# Editing a nanobody against an ABM domain-containing protein

Our target was an ABM domain-containing protein from Alteromonadales: MIEFSVLLYAKEGRSEALAEALLPLVKESQKEDGAIMYDLHASETELFIITEKWLNQEALDKHEATPHFLSFQAAAEKLVDKVVRLPKVVL

Our binder began as this nanobody: EVQLVESGGGVVQPGGSLRLSCAASGFTSNSYRMYWYRQAAGIERELIASILGSGSAGYVDSVKGRFTISRDNSENTMYLQMNSLRAEDTGLYYCARDRESDDPNVWYLGDEGRYWGQGTLVTVSS

Computed backbone of the complex, before any changes:
């Protein structure tokens, strides 16, 4: 199992556009084989969080090569300032 | 130091083919996600394809089925095979790699978040 959270910080004034771009990414990612969890969380500000759980590294690699991932990545260059990826801590 | 050098651009008729190369130095290319971008006149640079360290490749819809990204690890070189070229494929083609930040958990996007090559010009005209 591979688990992590991705924090996406929208560029100034781009939060609404980023939210719109994230919807097809999330919907298509949730349909992928090996996607155990792919949930979007939004704040009242520029921060968006995706919580992810993948069956294995192969499933994650396939996800990052999908058309919906590439389409989002292309849009994100104009919408996202920075991305933070945090692994899940097992306590 | 990281360097990316594109080559293989040229003039080609519609329906033709070209193969672009991106020679990498200062890093091992299969350790990083790498990208192809293109820029038409008067338009911002756009991502068209990527390849993971594993060799998995992704494409945007406008080039899927016509373009193939690949990598030769013995030559430390990434390629873009472009088939069935169209006038709208005309532009300056760049290869790129993700740039590391000071915080290993943080990635900046946009031009400052990448290492870029100089570009190679592809012209498709009848």
């Amino acid at each position: 199992m591979i688990e992590f959270s991705v924090l996406l910080y929208a560029k100034e004034g781009r939060s609404e556009a980023l939210a719109e771009a994230l919807l097809p990414l999330v919907k298509e990612s949730q349909k992928e084989d090996g996607a155990i969890m792919y949930d979007l969380h939004a704040s009242e500000t520029e921060l968006f969080i995706i919580t992810e759980k993948w069956l294995n590294q192969e499933a994650l690699d396939k996800h990052e090569a999908t058309p919906h991932f590439l389409s989002f990545q292309a849009a994100a260059e104009k919408l996202v300032d920075k991305v933070v990826r945090l692994p899940k801590v097992v306590l | 130091e990281v360097q990316l050098v594109e080559s293989g651009g040229g003039v080609v008729q519609p329906g033709g083919s070209l193969r672009l190369s991106c020679a990498a130095s200062g890093f091992t290319s299969n350790s990083y996600r790498m990208y192809w971008y293109r820029q038409a006149a008067g338009i911002e640079r756009e991502l068209i394809a990527s390849i993971l360290g594993s060799g998995s490749a992704g494409y945007v819809d406008s080039v899927k089925g016509r373009f193939t990204i690949s990598r030769d690890n013995s030559e430390n070189t990434m390629y873009l095979q472009m088939n069935s070229l169209r006038a709208e494929d005309t532009g300056l083609y760049y290869c790129a790699r993700d740039r590391e930040s000071d915080d290993p958990n943080v990635w900046y996007l946009g031009d400052e978040g990448r290492y870029w090559g100089q570009g190679t010009l592809v012209t498709v005209s009848s």

The site had two parts: a helical surface spanning target Asp61 to Lys78, and a strand from Asp81 to Leu86, reached through a loop at Val80. The binder's CDR1 and CDR2 loops and its framework faced the helical surface. Its CDR3 ran along the strand, backbone to backbone, and also reached target Glu77.

Residues are numbered sequentially along each chain, without an antibody scheme. Nothing was measured: every structure and every effect on binding was a model's prediction.

## R33A, Y108I and L109F

These edits within the binding region were predicted to disfavor binding. Binder Arg33 had formed a salt bridge with target Glu64, which alanine cannot make. Binder Tyr108 had rested against target Lys82, and binder Leu109 against target Ala76, Val80 and Val83. The candidate could not be placed reliably, so we could not tell which change mattered.

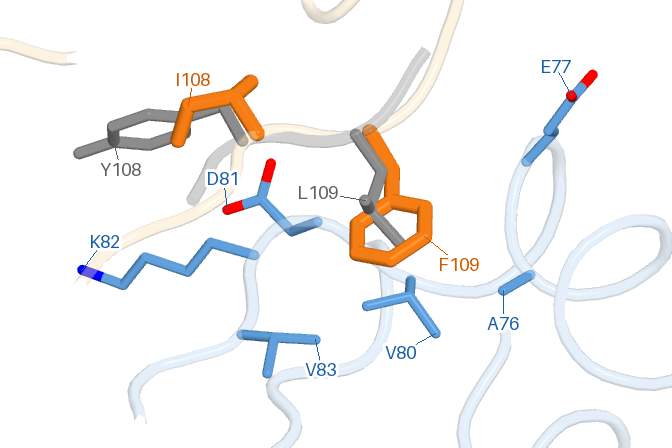
L109F and Y108I near target Ala76, Val80, Lys82 and Val83, with old side chains gray, new ones orange and target residues blue. Each close-up shows one of several predicted models, with close polar atoms joined by dashes; the description keeps to bonds found in a majority of the models.

## Y35H, S54I and R114N

Taken together, these edits appeared to disfavor predicted binding strongly. Binder Tyr35 had hydrogen-bonded to target Gln73, binder Arg114 had paired with target Glu77, and binder Ser54 had grazed target Asp61. No dependable pose emerged, but histidine and asparagine may have been too short to maintain those polar links.

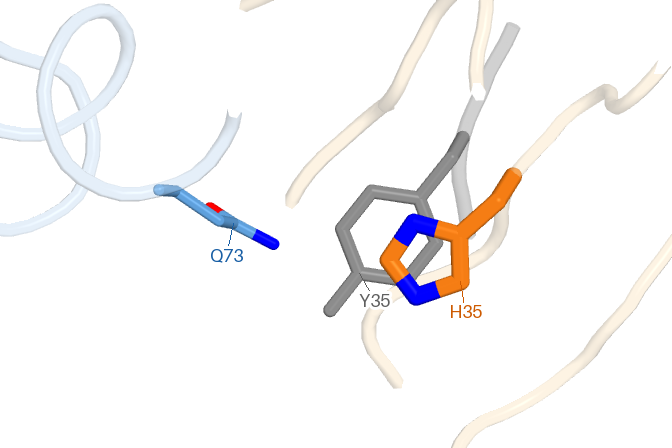
Y35H beside target Gln73.

## Y35L and R114N

This pair was likely a major setback for modelled binding. Leucine has no hydroxyl to offer target Gln73, and asparagine has no charge to offer target Glu77. Again the placement was uncertain. We did learn that changing these two positions could be costly even with binder Ser54 intact.

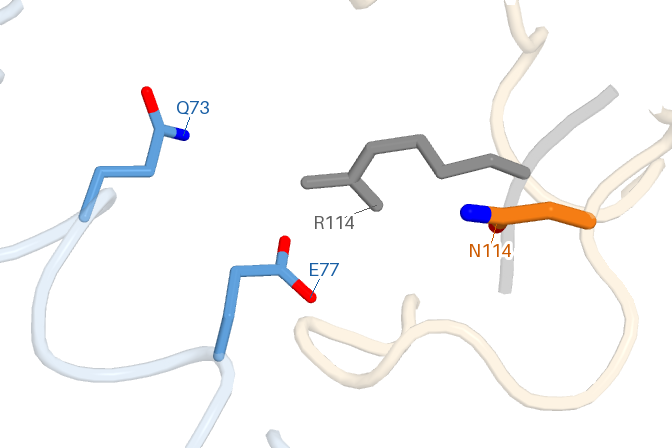
R114N beside target Gln73 and Glu77.

## S54R, G58V and L109I

Once these edits were made, the predicted interaction was badly undermined. Binder Ser54 had lain near target Asp61, and binder Gly58 near target Ala65 and Leu70, where valine may not have fitted. Isoleucine branches closer to the backbone than leucine and might have disturbed the fit of binder position 109 against the strand. Without a trustworthy pose, both ideas remained conjecture.

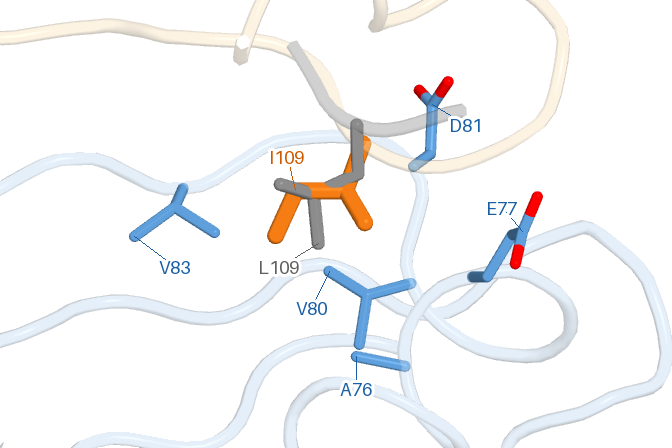
L109I among target Ala76, Val80, Asp81 and Val83.

## W107Q and L109M

Carrying these edits, the binder was predicted to bind better than the running best, and both were kept. Binder Gln107 and Met109 preserved the backbone hydrogen bonds to target Val83 and Asp81, respectively. Methionine still nestled against target Val80 and Val83 but let go of Ala76, while binder Glu44 stopped leaning on target Lys78. These contacts did not explain the gain.

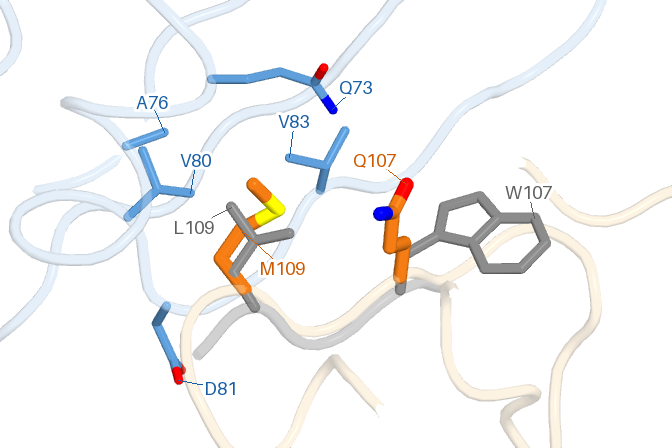
L109M and W107Q near target Ala76, Val80, Asp81 and Val83.

## S50I, Q107R and Y108R

Predicted affinity after these edits was reduced. Binder Ile50 pressed against target Leu70, which serine had only brushed. Binder Arg107 kept the backbone bond to target Val83, and binder Arg108 stayed against target Lys82, perhaps an uncomfortable meeting of positive charges. Elsewhere, hydrogen bonds disappeared between binder Arg33 and the target Glu64 backbone, and between binder Tyr35 and target Gln73.

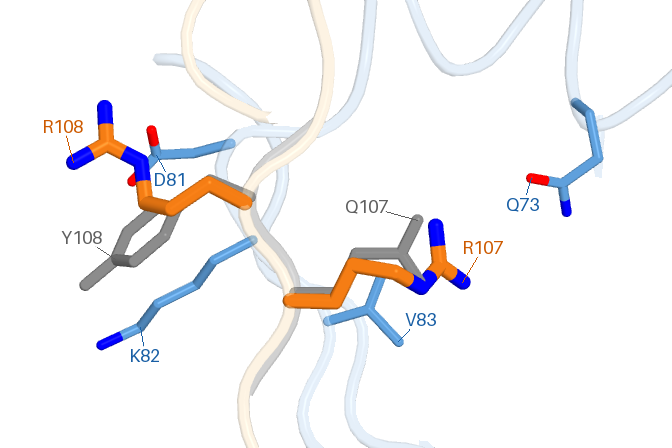
Q107R and Y108R near target Asp81, Lys82 and Val83.

## Y35W, L52M and G110E

These edits at the binding surface were computed to disfavor binding heavily, and left no credible pose. Binder Tyr35 had bonded to target Gln73, binder Leu52 had contacted target Asp61, and binder Gly110 had sat just beside target Glu77. Tryptophan may have been too bulky, or the new glutamate may have been repelled by its acidic neighbor on the target.

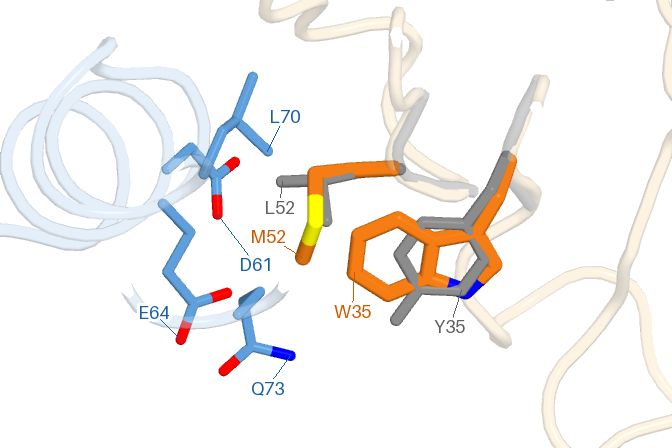
L52M and Y35W near target Asp61, Glu64, Leu70 and Gln73.

## L52F and N105D

As a pair, these edits appeared to disfavor binding in the model. Binder Phe52 leaned on target Glu64, whereas leucine had met target Asp61. Binder Asp105 retained the backbone hydrogen bond to target Arg85 but gained no salt bridge. Notice that putting an acid next to an arginine did not ensure that their side chains met.

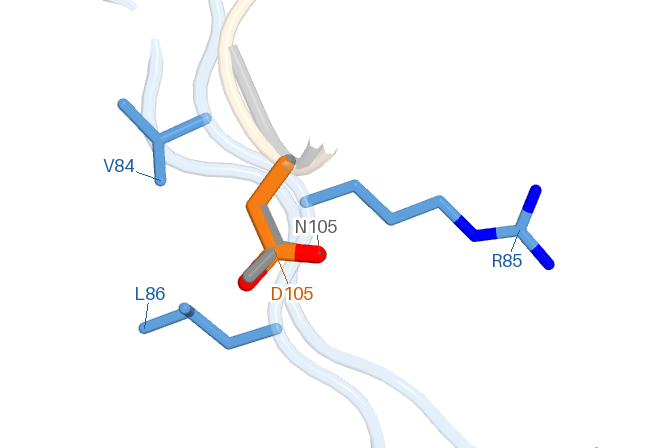
N105D beside target Val84, Arg85 and Leu86.

## S56F, N105S and M109F

This candidate was likely a setback for predicted binding. Binder Phe56 spread across target Glu58, Asp61 and Lys62, where serine had made little contact, and binder Ser105 kept the backbone bond to target Arg85. Binder Phe109 covered target Ala76, Val80 and Val83 but lost the backbone bond to target Asp81. The extra packing may have come at the expense of strand pairing.

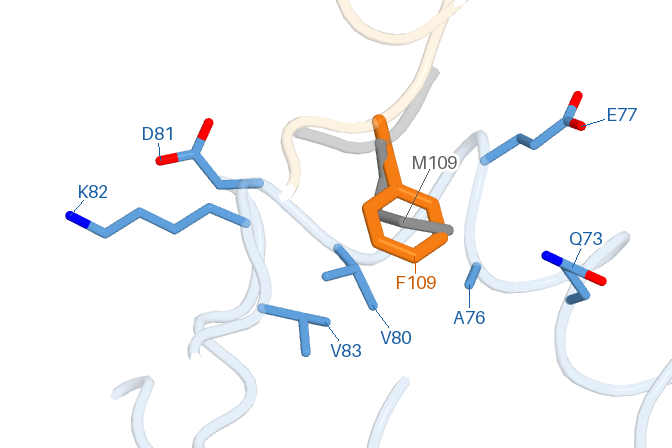
M109F among target Ala76, Val80, Asp81 and Val83.

## G58E and R114L

With these edits in place, the modelled interaction was severely weakened. In the running best, binder Gly58 had skimmed target Ala65 and Leu70, and binder Arg114 had only grazed target Gln73. The candidate had no reliable pose. As with valine earlier, a side chain at binder position 58 may have crowded the helical surface.

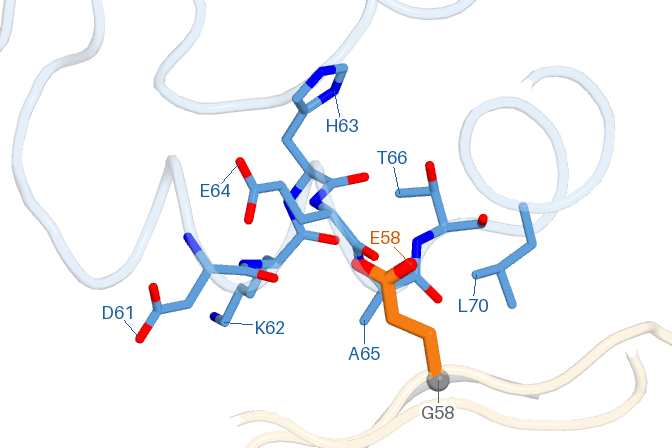
G58E laid onto the earlier design's pose, near target Glu64, Ala65 and Leu70.

## N30S, S56L and D98R

With these edits, the binder was expected to bind better than the running best, and all three were carried forward. Binder Leu56 settled against target Asp61, Lys62 and Ala65, replacing serine's glancing touch. Even charged residues have carbon segments that leucine can cover. Binder positions 30 and 98 had no steady target contact before or after.

Binder Glu44 and Leu47 gained packing with target Lys78 and Ala74, respectively, although binder Tyr35 lost its hydrogen bond to target Gln73. The new leucine offered a plausible explanation, but it was not tested alone.

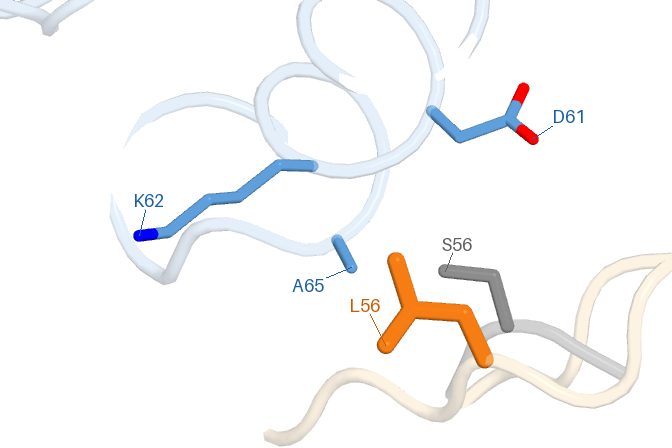
S56L beside target Asp61, Lys62 and Ala65.

## S50V, Y59F and Y108D

Computed affinity fell after these edits. Binder Val50 gained contact with target Leu70, and binder Phe59 remained as peripheral as tyrosine had been. Binder Asp108 gave up target Lys82 and lay near the like-charged target Asp81. Binder Arg33 also lost its packing and backbone-directed hydrogen bond with target Glu64. That bond had vanished in the S50I candidate too, hinting that bulk at binder position 50 disturbed it.

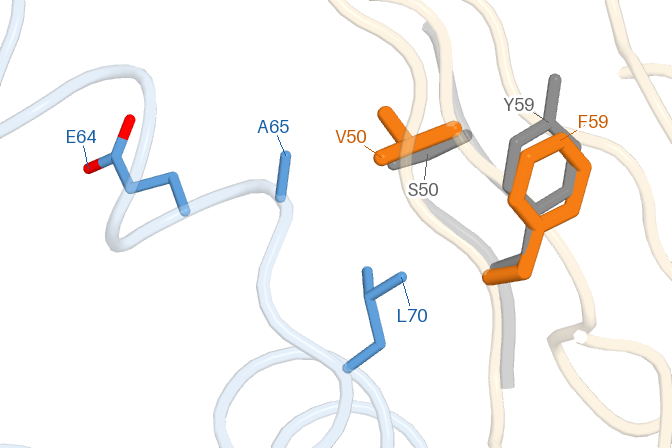
Y59F and S50V near target Glu64, Ala65 and Leu70.

## Y59G and R114K

These edits had a roughly neutral influence on predicted binding, and neither was kept. Binder Gly59, like tyrosine, only skirted target Ala65, Pro67 and Leu70, while binder Lys114 preserved the salt bridge with target Glu77. The ring seemed dispensable, although new contacts, including binder Val60 against target Leu70, may have compensated.

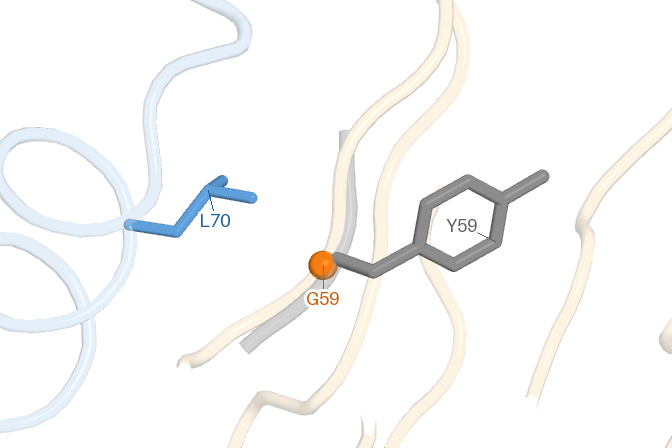
Y59G beside target Leu70.

## Q107L and Y108I

Taken together, these edits appeared to disfavor modelled binding. Binder Leu107 kept the backbone bond to target Val83 and added packing against it. However, binder Ile108 scarcely reached target Lys82, where tyrosine had rested, and binder Val106 lost its packing on that lysine too. The losses may have outweighed the gain.

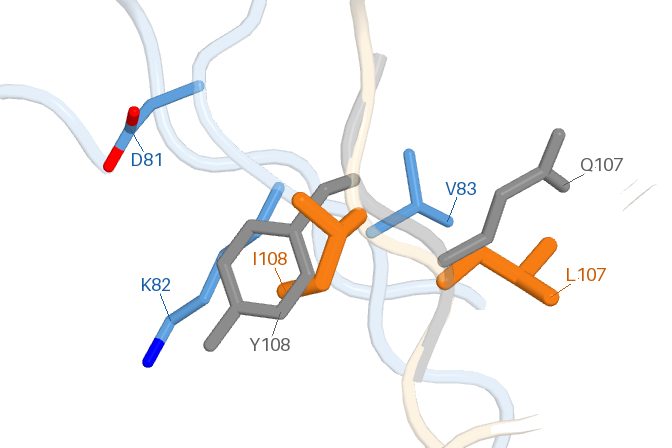
Q107L and Y108I beside target Asp81, Lys82 and Val83.

## Y108I and R114Y

This pair was likely an improvement in predicted binding, and the candidate became the running best. Binder Ile108 again made only faint contact. Binder Tyr114 traded arginine's salt bridge for hydrogen bonds to target Gln73 and Glu77, and lay against the latter. Binder Tyr35 regained its bond to target Gln73, and binder Leu52 reached target Glu64, though some framework packing was lost.

Since Y108I had also appeared in poorer candidates, the new tyrosine, combining a broad ring with a hydroxyl, seemed the likelier contributor, though no candidate isolated it.

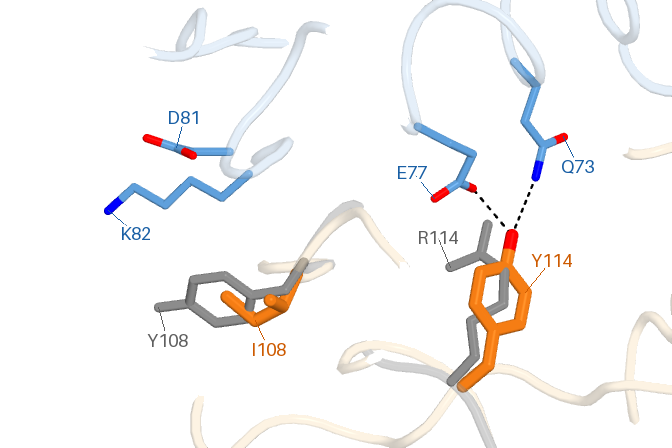
R114Y and Y108I near target Gln73, Glu77, Asp81 and Lys82.

## Y35Q, S54N and N105W

Once these edits were made, the computed interaction was greatly undermined, with no convincing pose. Binder Tyr35 had both bonded to and rested against target Gln73, a dual role glutamine may not have filled. Binder Ser54 had hardly met target Asp61. Binder Asn105 had paired with the target Arg85 backbone and contacted target Leu86, where tryptophan may have lacked room.

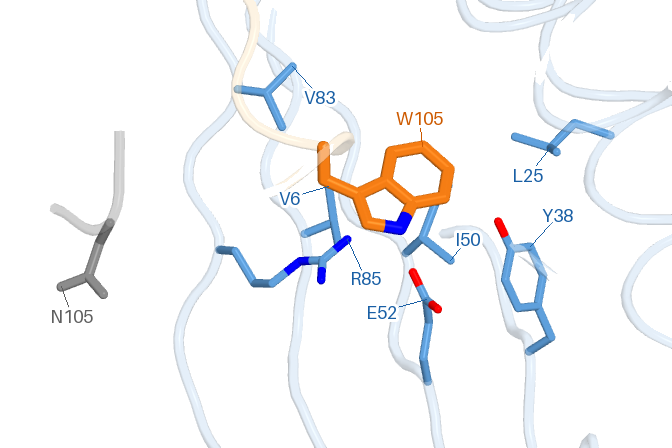
N105W with target residues including Tyr38, Val83 and Arg85.

## The resulting design

The best design overall carried N30S, S56L, D98R, W107Q, Y108I, L109M and R114Y, and was predicted to bind far better than the start. In its confidently modelled interface, binder Arg98 formed a salt bridge with target Glu77, a contact absent when that edit first arrived.

Its sequence was: EVQLVESGGGVVQPGGSLRLSCAASGFTSSSYRMYWYRQAAGIERELIASILGSGLAGYVDSVKGRFTISRDNSENTMYLQMNSLRAEDTGLYYCARRRESDDPNVQIMGDEGYYWGQGTLVTVSS

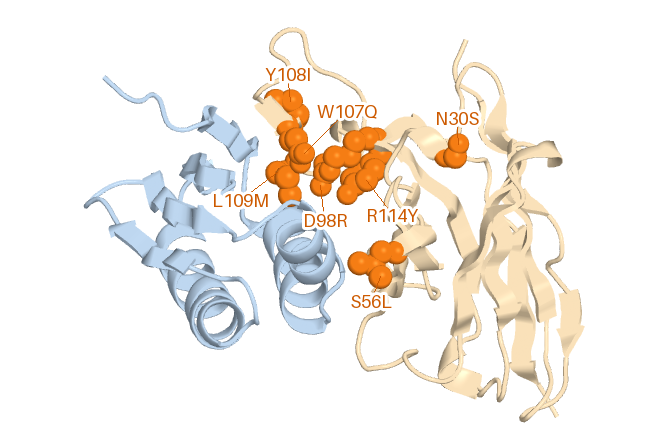
The whole final complex, with the target pale blue, the binder pale orange and side chains that differ from the start as orange spheres.

## What this target wants from a binder

Along the target strand, the predictions favored backbone pairing from binder positions 105, 107 and 109 to target Arg85, Val83 and Asp81. The preferred design had asparagine, glutamine and a flexible methionine there, the last covering target Ala76, Val80 and Val83.

On the helical surface, they favored binder Tyr35 and Tyr114 hydrogen-bonding around target Gln73 and Glu77, and binder Arg33 and Arg98 answering target Glu64 and Glu77. Leucines at binder positions 47, 52 and 56 supplied packing from target Asp61 to Gln73.

The cautions all came from combined edits, so they remain inferences. Every candidate that replaced binder Tyr35, Ser54 or Gly58 fared far worse. The predictions also leaned against branched side chains at binder position 50, replacing Asn105, either charge at 108, and phenylalanine or isoleucine at 109, and they did not reward extra packing that came with a break in the strand pairing.